# Reading the interface of an antibody Fv against a viral restriction endonuclease

The starting design was an antibody Fv modelled against a viral restriction endonuclease, with all three VH loops and the first and third VL loops touching the target. Every structure and effect on binding described here was a computer prediction, presumably a reasonable guess but never a measurement.

Target sequence: MKTCSRCKLGKPSEDFAKRSKNKDGLDYYCKECNRQTAKAWREDNKDKANAASNKSRSKLHWSVKLFRGSRSSADNRGLEHSITVEDILSLWAAQEGKCYWLGVPLSEDELPDRHPLKPSIDRLDNSKGYIKDNVVITSTFANLGRSNTTVEDFREFLIILGQQEKIYGNSSTNSSTSTK

Starting design: VH: QVQLLESGGKLVKPGGSLRLSCAASGFTFSIFDFIWIRQAPGKGLEWISYIYPGDTKKIYADSLMGRFTISRDNAKNSLYLQMNSLRTEDTAVYYCARFRFGVGLFDKGSTRLDHWGQGTLVTVSS VL: DIVMTQSPLSLPVTPGEPASISCRSSQSLRVLFGNPLLEWYLQKPGQSPQLLIYLASRRASGVPDRFSGSGSGTDFTLKISRVEAEDAGVYYCMQYNLKSFTFGGGTKVEIK

In silico complex, binder last:
Amino acid sequence: MKTCSRCKLGKPSEDFAKRSKNKDGLDYYCKECNRQTAKAWREDNKDKANAASNKSRSKLHWSVKLFRGSRSSADNRGLEHSITVEDILSLWAAQEGKCYWLGVPLSEDELPDRHPLKPSIDRLDNSKGYIKDNVVITSTFANLGRSNTTVEDFREFLIILGQQEKIYGNSSTNSSTSTK
Amino acid sequence: QVQLLESGGKLVKPGGSLRLSCAASGFTFSIFDFIWIRQAPGKGLEWISYIYPGDTKKIYADSLMGRFTISRDNAKNSLYLQMNSLRTEDTAVYYCARFRFGVGLFDKGSTRLDHWGQGTLVTVSS
Amino acid sequence: DIVMTQSPLSLPVTPGEPASISCRSSQSLRVLFGNPLLEWYLQKPGQSPQLLIYLASRRASGVPDRFSGSGSGTDFTLKISRVEAEDAGVYYCMQYNLKSFTFGGGTKVEIK
């Protein structure tokens, strides 16, 4: 039993972090007081904490960024999450680094949040979570555009979209090759 | 190497039931669609059923009248066809095939059955 | 119901000669705003079917350039510019309209 120097309450020794420099090898403040101090700092410095977290996150490997994003989304929505970074790397290899829906190349390099080509994870069956056999890697554009529609409905749209090639005038494989 | 291998075909009496399996290897099974097709002896190809990835959406040929059920087990890389109330007309070689949805600039909006199994023979006879 | 009608049903061909196979749908194969998808398959004797042509005119990987597909609307054609012995088998067209798959009745190509 040790008295915390901040709250002045007697607490079991396991409520104090190890401090080899102290005579009893324990922190002067209990873990609860340390949590409250850290919490108060975060509330008072929310903009600074958010900026520091964003900068640190931008230096991570792209697969870890995808993992963290899917974990955060699952937590916010109350969904199961069991995919791993290794699962994400395997999907990337199987998809040849391309969006599952659109086939556009995805960059391993950092892109701004909400950039249409930024890699994202989509769930095939929206009634299930981020589990190994229910996820694909997509562009942000395709993930947001699909929303919660079924694979069937979204594929119907993609087939129709793919057949509208002439809208953008990129038919060099069509008309420019008809010379005799 | 993409491989599909059907199994479970055998002799069954009319009114009986049978489950066919299609084992897949050499690709990520869970992100692909699959279909079952059959071919009666000396006859042409007939589509049976189709299953989408990730959800349990399934479509069937009208001629089956609810007697057949497609399913998948992504953990086992396996596709199944449950056949009930079998009739002599169901005698056929049964194929599984991988459905490929085309993506990218040169394949956009296309579909195809790019790999087929070798088939398994189901005989319905008294 | 969509019916895919192939002609001819049987096509004997001398090696080196051209062959042409027709596939006609009973109605436009459109679903919503898109065109229906048409494919050609070859089933060689004793083998499972293999993909030749998809999207009416595109050759699958490994398919020789003597095979070509064309057509639109309800009328589609597969051509073989110079038939080889290995081309013997039954040719099927197939449509997919997002709701069902329908095969043609088949065209048996025989090498004489």

Numbering runs sequentially along each chain. Binder residues carry a VH or VL label, and the others belong to the target.

Much of the Fv lay along the target helix running through V151 and Q163. VH K57 and VH D33 formed salt bridges with E152 and R155, while VH Y52 and VH F101 packed against the same helix and the VL loops met it further along. To one side, CDR-H1 reached A94, Y100, D133 and V136. This design served as the first lead.

## 1. VH positions 31 and 33

The first design combined I to L at position 31 with D to T at position 33, both in CDR-H1, and the predicted effect was negative.

VH L31 kept the backbone hydrogen bond and packing with target Y100 but lost isoleucine's contact with V136. Neutral VH T33 could not replace the salt bridge to R155 and made no steady contact. The pose shifted, and VH F101 left R155, L158 and I159 for Y100. Either replacement could have been responsible.

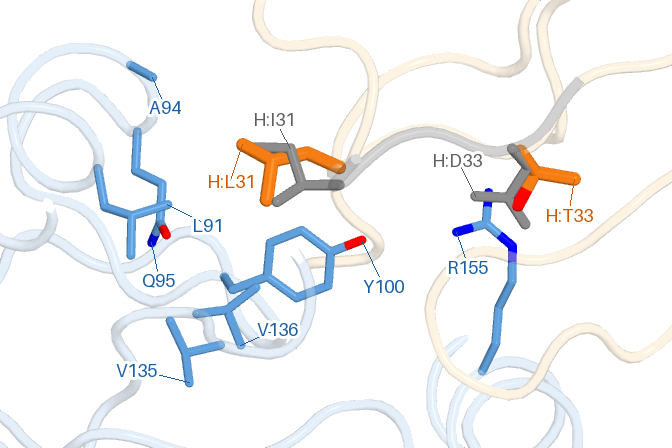
VH I to L at position 31 and D to T at position 33 near target Y100, V136 and R155, with old side chains in gray, new ones in orange and target residues in blue. Dashes in these pictures mark polar contacts in a single prediction; the discussion ignores those that don't recur across predictions.

## 2. VH positions 54 and 101

With G to R at position 54 in CDR-H2 and F to M at position 101 in CDR-H3, this design was expected to be a weaker binder than the current lead.

The glycine had only grazed L124. Arginine reached K128 and N134, which put its positive charge beside a lysine. VH M101 still touched R155 and I159 but no longer L158, and the shifted pose gave up contacts with D133, G103 and I160. Charge repulsion and loss of the aromatic ring were both plausible costs.

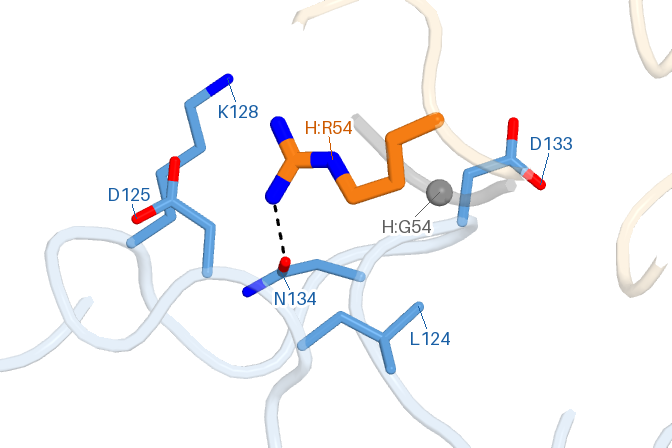
VH G to R at position 54 near target L124, K128 and N134, with the old binder overlaid on the new pose.

## 3. VH position 53 and VL position 37

Pairing P to E at position 53 of VH with L to S at position 37 of VL was predicted to be strongly deleterious.

VH P53 had rested on the hydrophobic L124 and V151, while VL L37 had only brushed I159 and Q163. The model could not place the altered Fv reliably, so there were no new contacts to interpret. A carboxylate would probably suit the proline's nonpolar surroundings poorly, but the VL replacement may also have mattered.

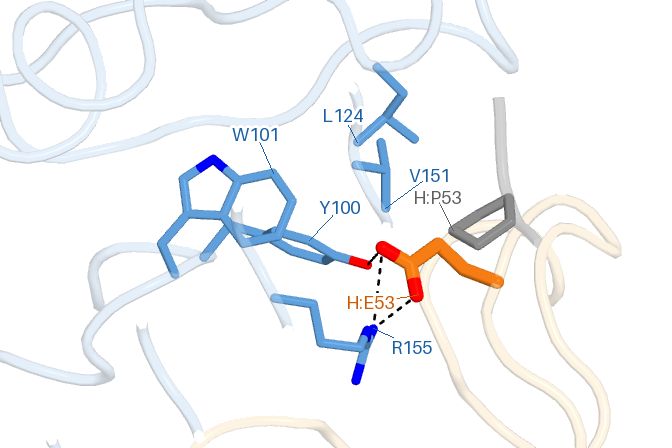
VH P to E at position 53, shown with target L124, V151 and R155.

## 4. VH position 54

On its own, G to H at position 54 of VH had a negative predicted effect.

Where glycine had scarcely touched the target, histidine packed against L124, D133 and N134 and hydrogen bonded to N134 and the D133 backbone. As the pose moved, VH V103 traded G103 for L158 and VH F106 found V104. These richer contacts did not explain the result, although fitting the ring may have strained the loop.

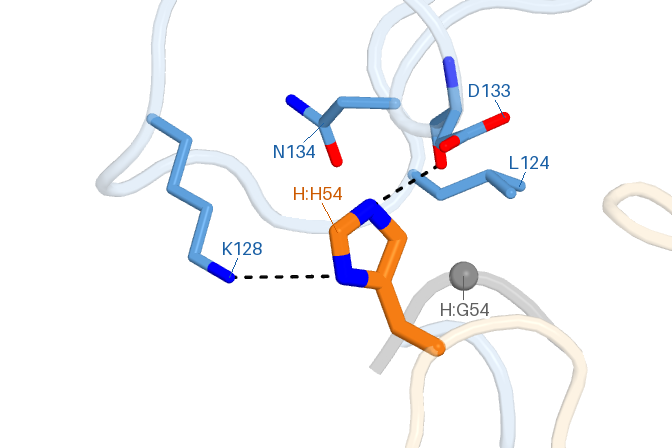
VH G to H at position 54 near target L124, D133 and N134, with the old binder overlaid on the new pose.

## 5. VH position 54

The replacement G to P at position 54 of VH was predicted to be beneficial, and this design became the current lead.

Proline turned a glancing contact into packing against L124 and D125, and VH S30 gained a hydrogen bond to D133. Its compact, uncharged ring filled some space without moving the Fv. Because proline restricts the backbone far more than glycine does, it may also have steadied CDR-H2 in a useful shape.

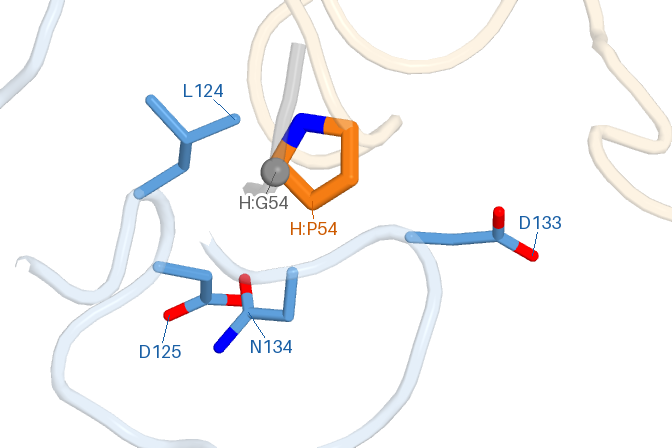
VH G to P at position 54, shown with target L124, D125, D133 and N134.

## 6. VH position 52

Changing Y to W at position 52 in CDR-H2 gave what was expected to be a weaker binder than the current lead.

Tryptophan kept tyrosine's contacts with V151 and E152 and added R155. The pose shifted, bringing VH L105 to L161, VH F106 to V104 and VL R58 to E165. Nothing in these gains accounted for the decline, though the larger ring may have seated the Fv less comfortably on the helix.

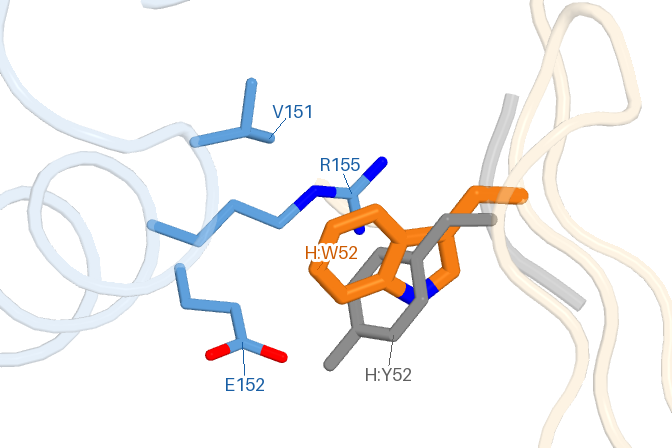
VH Y to W at position 52 beside target V151, E152 and R155.

## 7. VL position 33

For F to E at position 33 in CDR-L1, the predicted effect was positive, and the replacement was carried forward alongside VH P54.

Phenylalanine had packed on I160. In the adjusted pose, glutamate instead lay against K166 and formed a salt bridge with it, while VL L98 gained packing on I159. With a lysine within reach just beyond the helix, a complementary charge was apparently worth more than the hydrophobic contact it displaced.

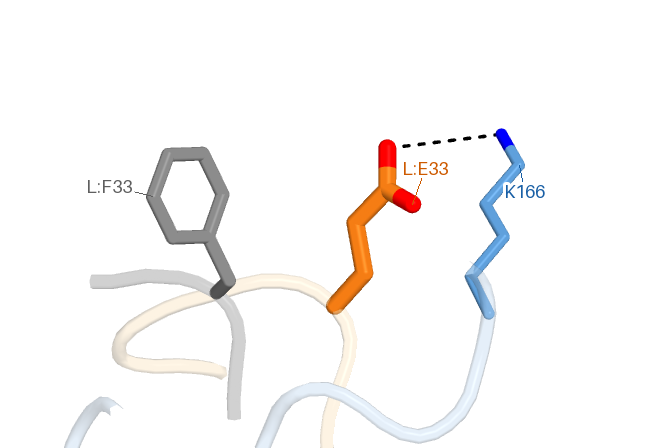
VL F to E at position 33 near target K166, with the old binder overlaid on the new pose.

## 8. VH position 109 and VL position 33

This design carried G to S at position 109 of VH and E to L at position 33 of VL, a combination predicted to be deleterious.

VH G109 in CDR-H3 had made a backbone hydrogen bond to Q163, whereas serine held no steady contact. VL L33 touched G162 but gave up the K166 salt bridge. The pose shifted and VL R30 gained packing on I159. The outcome fitted a preference for an acid at VL position 33, though the lost hydrogen bond could also have contributed.

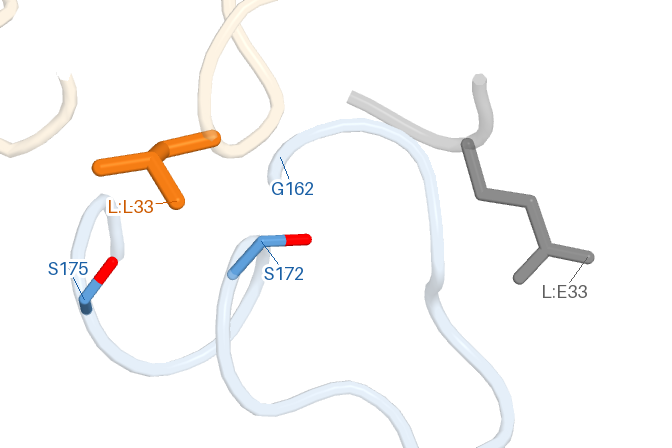
VL E to L at position 33 with target G162, S172 and S175, the old binder overlaid on the new pose.

## 9. VH position 52

The replacement Y to F at position 52 of VH was predicted to be neutral, so the current lead kept its tyrosine.

Without the hydroxyl, the ring still packed on E152 but no longer on V151, and neighbouring VH P53 lost L124. Neither contact seemed essential here. Taken with the tryptophan design, this suggested that ring size mattered more than the hydroxyl.

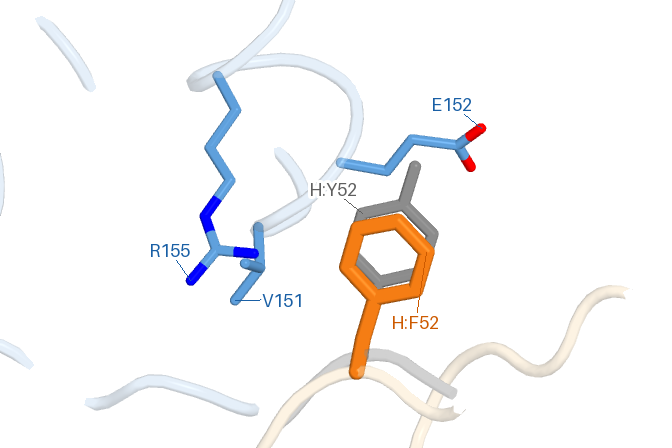
VH Y to F at position 52 beside target V151, E152 and R155.

## 10. VH positions 54 and 100

Together, P to K at position 54 and R to Y at position 100 of VH had a strongly negative predicted effect.

Lysine only skimmed D125, D133 and N134, giving up proline's packing. In the shifted pose, VH P53 lost L124, and VH D55 lost its salt bridge to K128 along with its unfavorable proximity to D125. Neither residue at VH position 100 steadily touched the target, but a change there could have reshaped CDR-H3, so the lysine could not take all the blame.

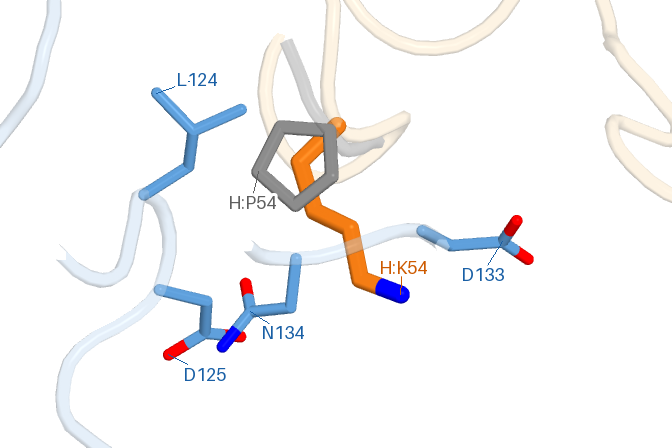
VH P to K at position 54, shown with target L124, D125, D133 and N134.

## 11. VH position 54

A design with only P to E at position 54 of VH was expected to be a weaker binder than the current lead.

Glutamate preserved packing on L124 and D125 and reached V151, hydrogen bonding to its backbone as the pose shifted. It also brought an acid near D125 and removed proline's backbone constraint. Like histidine, it added contacts without a predicted benefit, which suggested that compactness and loop shape counted for more here.

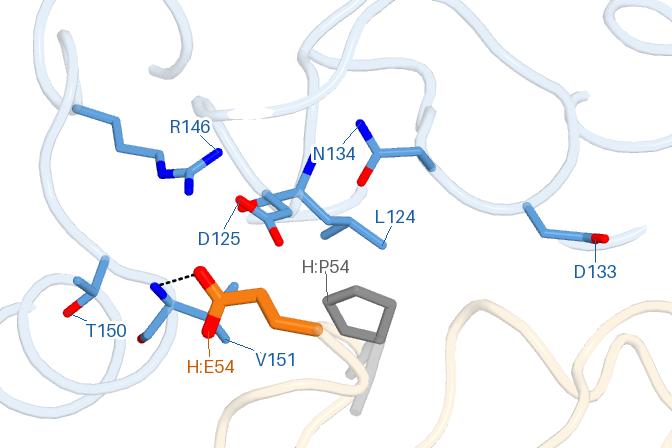
VH P to E at position 54, shown with target L124, D125 and V151.

## 12. VL position 61

Replacing S with A at position 61 in CDR-L2 left predicted binding essentially unchanged, and the replacement was not kept.

Neither residue made a steady contact with the target. The pose did move, but removing a hydroxyl outside the interface had no evident cost or benefit.

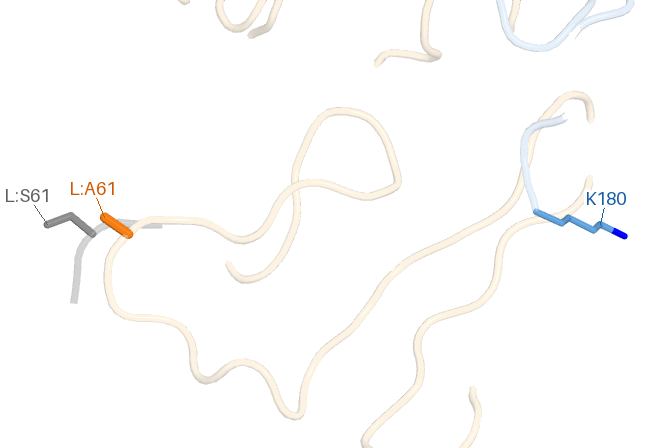
VL S to A at position 61, shown with target K180.

## 13. VH positions 28 and 108

The combination of T to Y at position 28 and K to Q at position 108 of VH was predicted to be beneficial, and both entered the current lead.

By this stage VH T28 only grazed A94. In the new pose, tyrosine spread across S90, L91 and A94, a helical surface well suited to a broad ring. VH K108 had already lost its original salt bridge to E165 and merely brushed G162, and glutamine made no steady contact. The tyrosine offered the more obvious explanation, but neither replacement was tested alone.

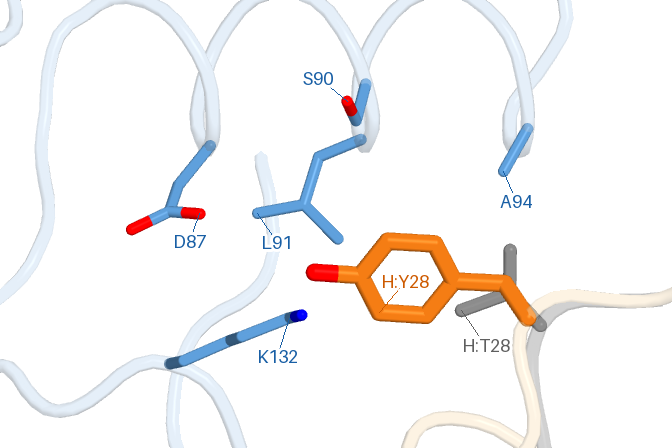
VH T to Y at position 28 beside target S90, L91 and A94.

## 14. VH position 30

With S to W at position 30 in CDR-H1, the design was expected to be a much weaker binder than the current lead.

Serine had sat against D133. Tryptophan kept that contact and extended to L91 and K132, while VH L105 gained a backbone hydrogen bond with L102 and VL L32 met I159. The contacts alone did not explain so large a drop. The bulky ring may have crowded this spot or covered charged side chains that preferred water.

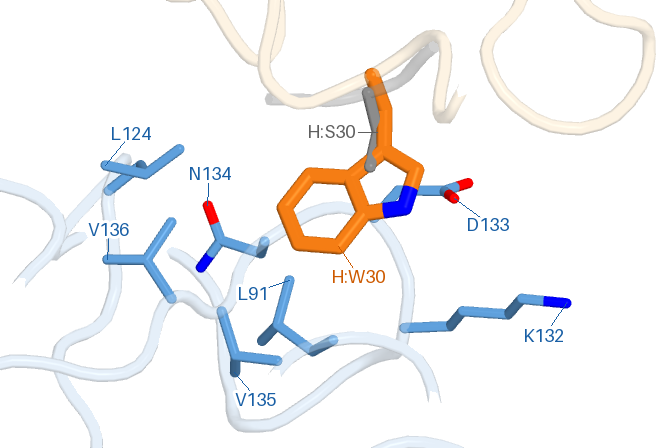
VH S to W at position 30, shown with target L91, K132 and D133.

## What the predictions favored

The best design overall was design 13, expected to be a much stronger binder than the start and modelled with a confident interface. It carried VH Y28, VH P54, VH Q108 and VL E33.

Final design: VH: QVQLLESGGKLVKPGGSLRLSCAASGFYFSIFDFIWIRQAPGKGLEWISYIYPPDTKKIYADSLMGRFTISRDNAKNSLYLQMNSLRTEDTAVYYCARFRFGVGLFDQGSTRLDHWGQGTLVTVSS VL: DIVMTQSPLSLPVTPGEPASISCRSSQSLRVLEGNPLLEWYLQKPGQSPQLLIYLASRRASGVPDRFSGSGSGTDFTLKISRVEAEDAGVYYCMQYNLKSFTFGGGTKVEIK

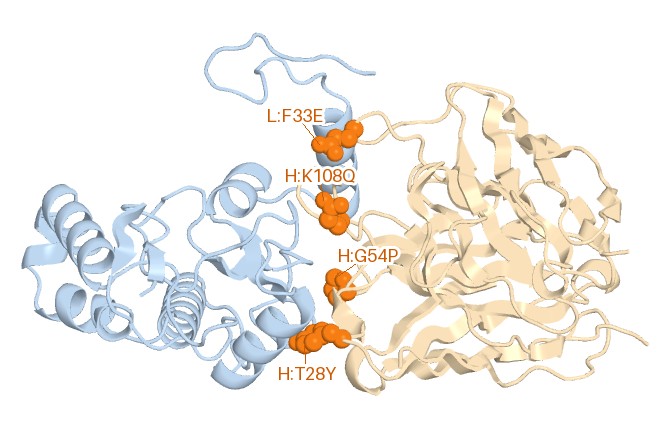
The whole final complex, with the target in pale blue, the binder in pale orange and side chains that differ from the start as orange spheres.

The predictions favored complementary charges along the main target helix and just past it: VH K57 with E152, VH D33 with R155, VL R30 with E156 and VL E33 with K166. Only the last was probed by a single replacement. Between these pairs, VH F101, VH V103 and VL L98 packed on R155, L158 and I159, and VH position 52 did best with a single aromatic ring.

On the neighbouring surface, the model preferred compact, rigid proline at VH position 54 against L124 and D125, with VH D55 pairing with K128. VH I31 covered Y100 and V136, a small residue suited VH position 30 beside D133, and an aromatic at VH position 28 probably helped over L91 and A94.

The predictions argued against tryptophan at VH positions 30 and 52, long or charged side chains at VH position 54 and, less certainly, an acid at VH position 53. Extra contacts alone were a poor guide to predicted binding on this target.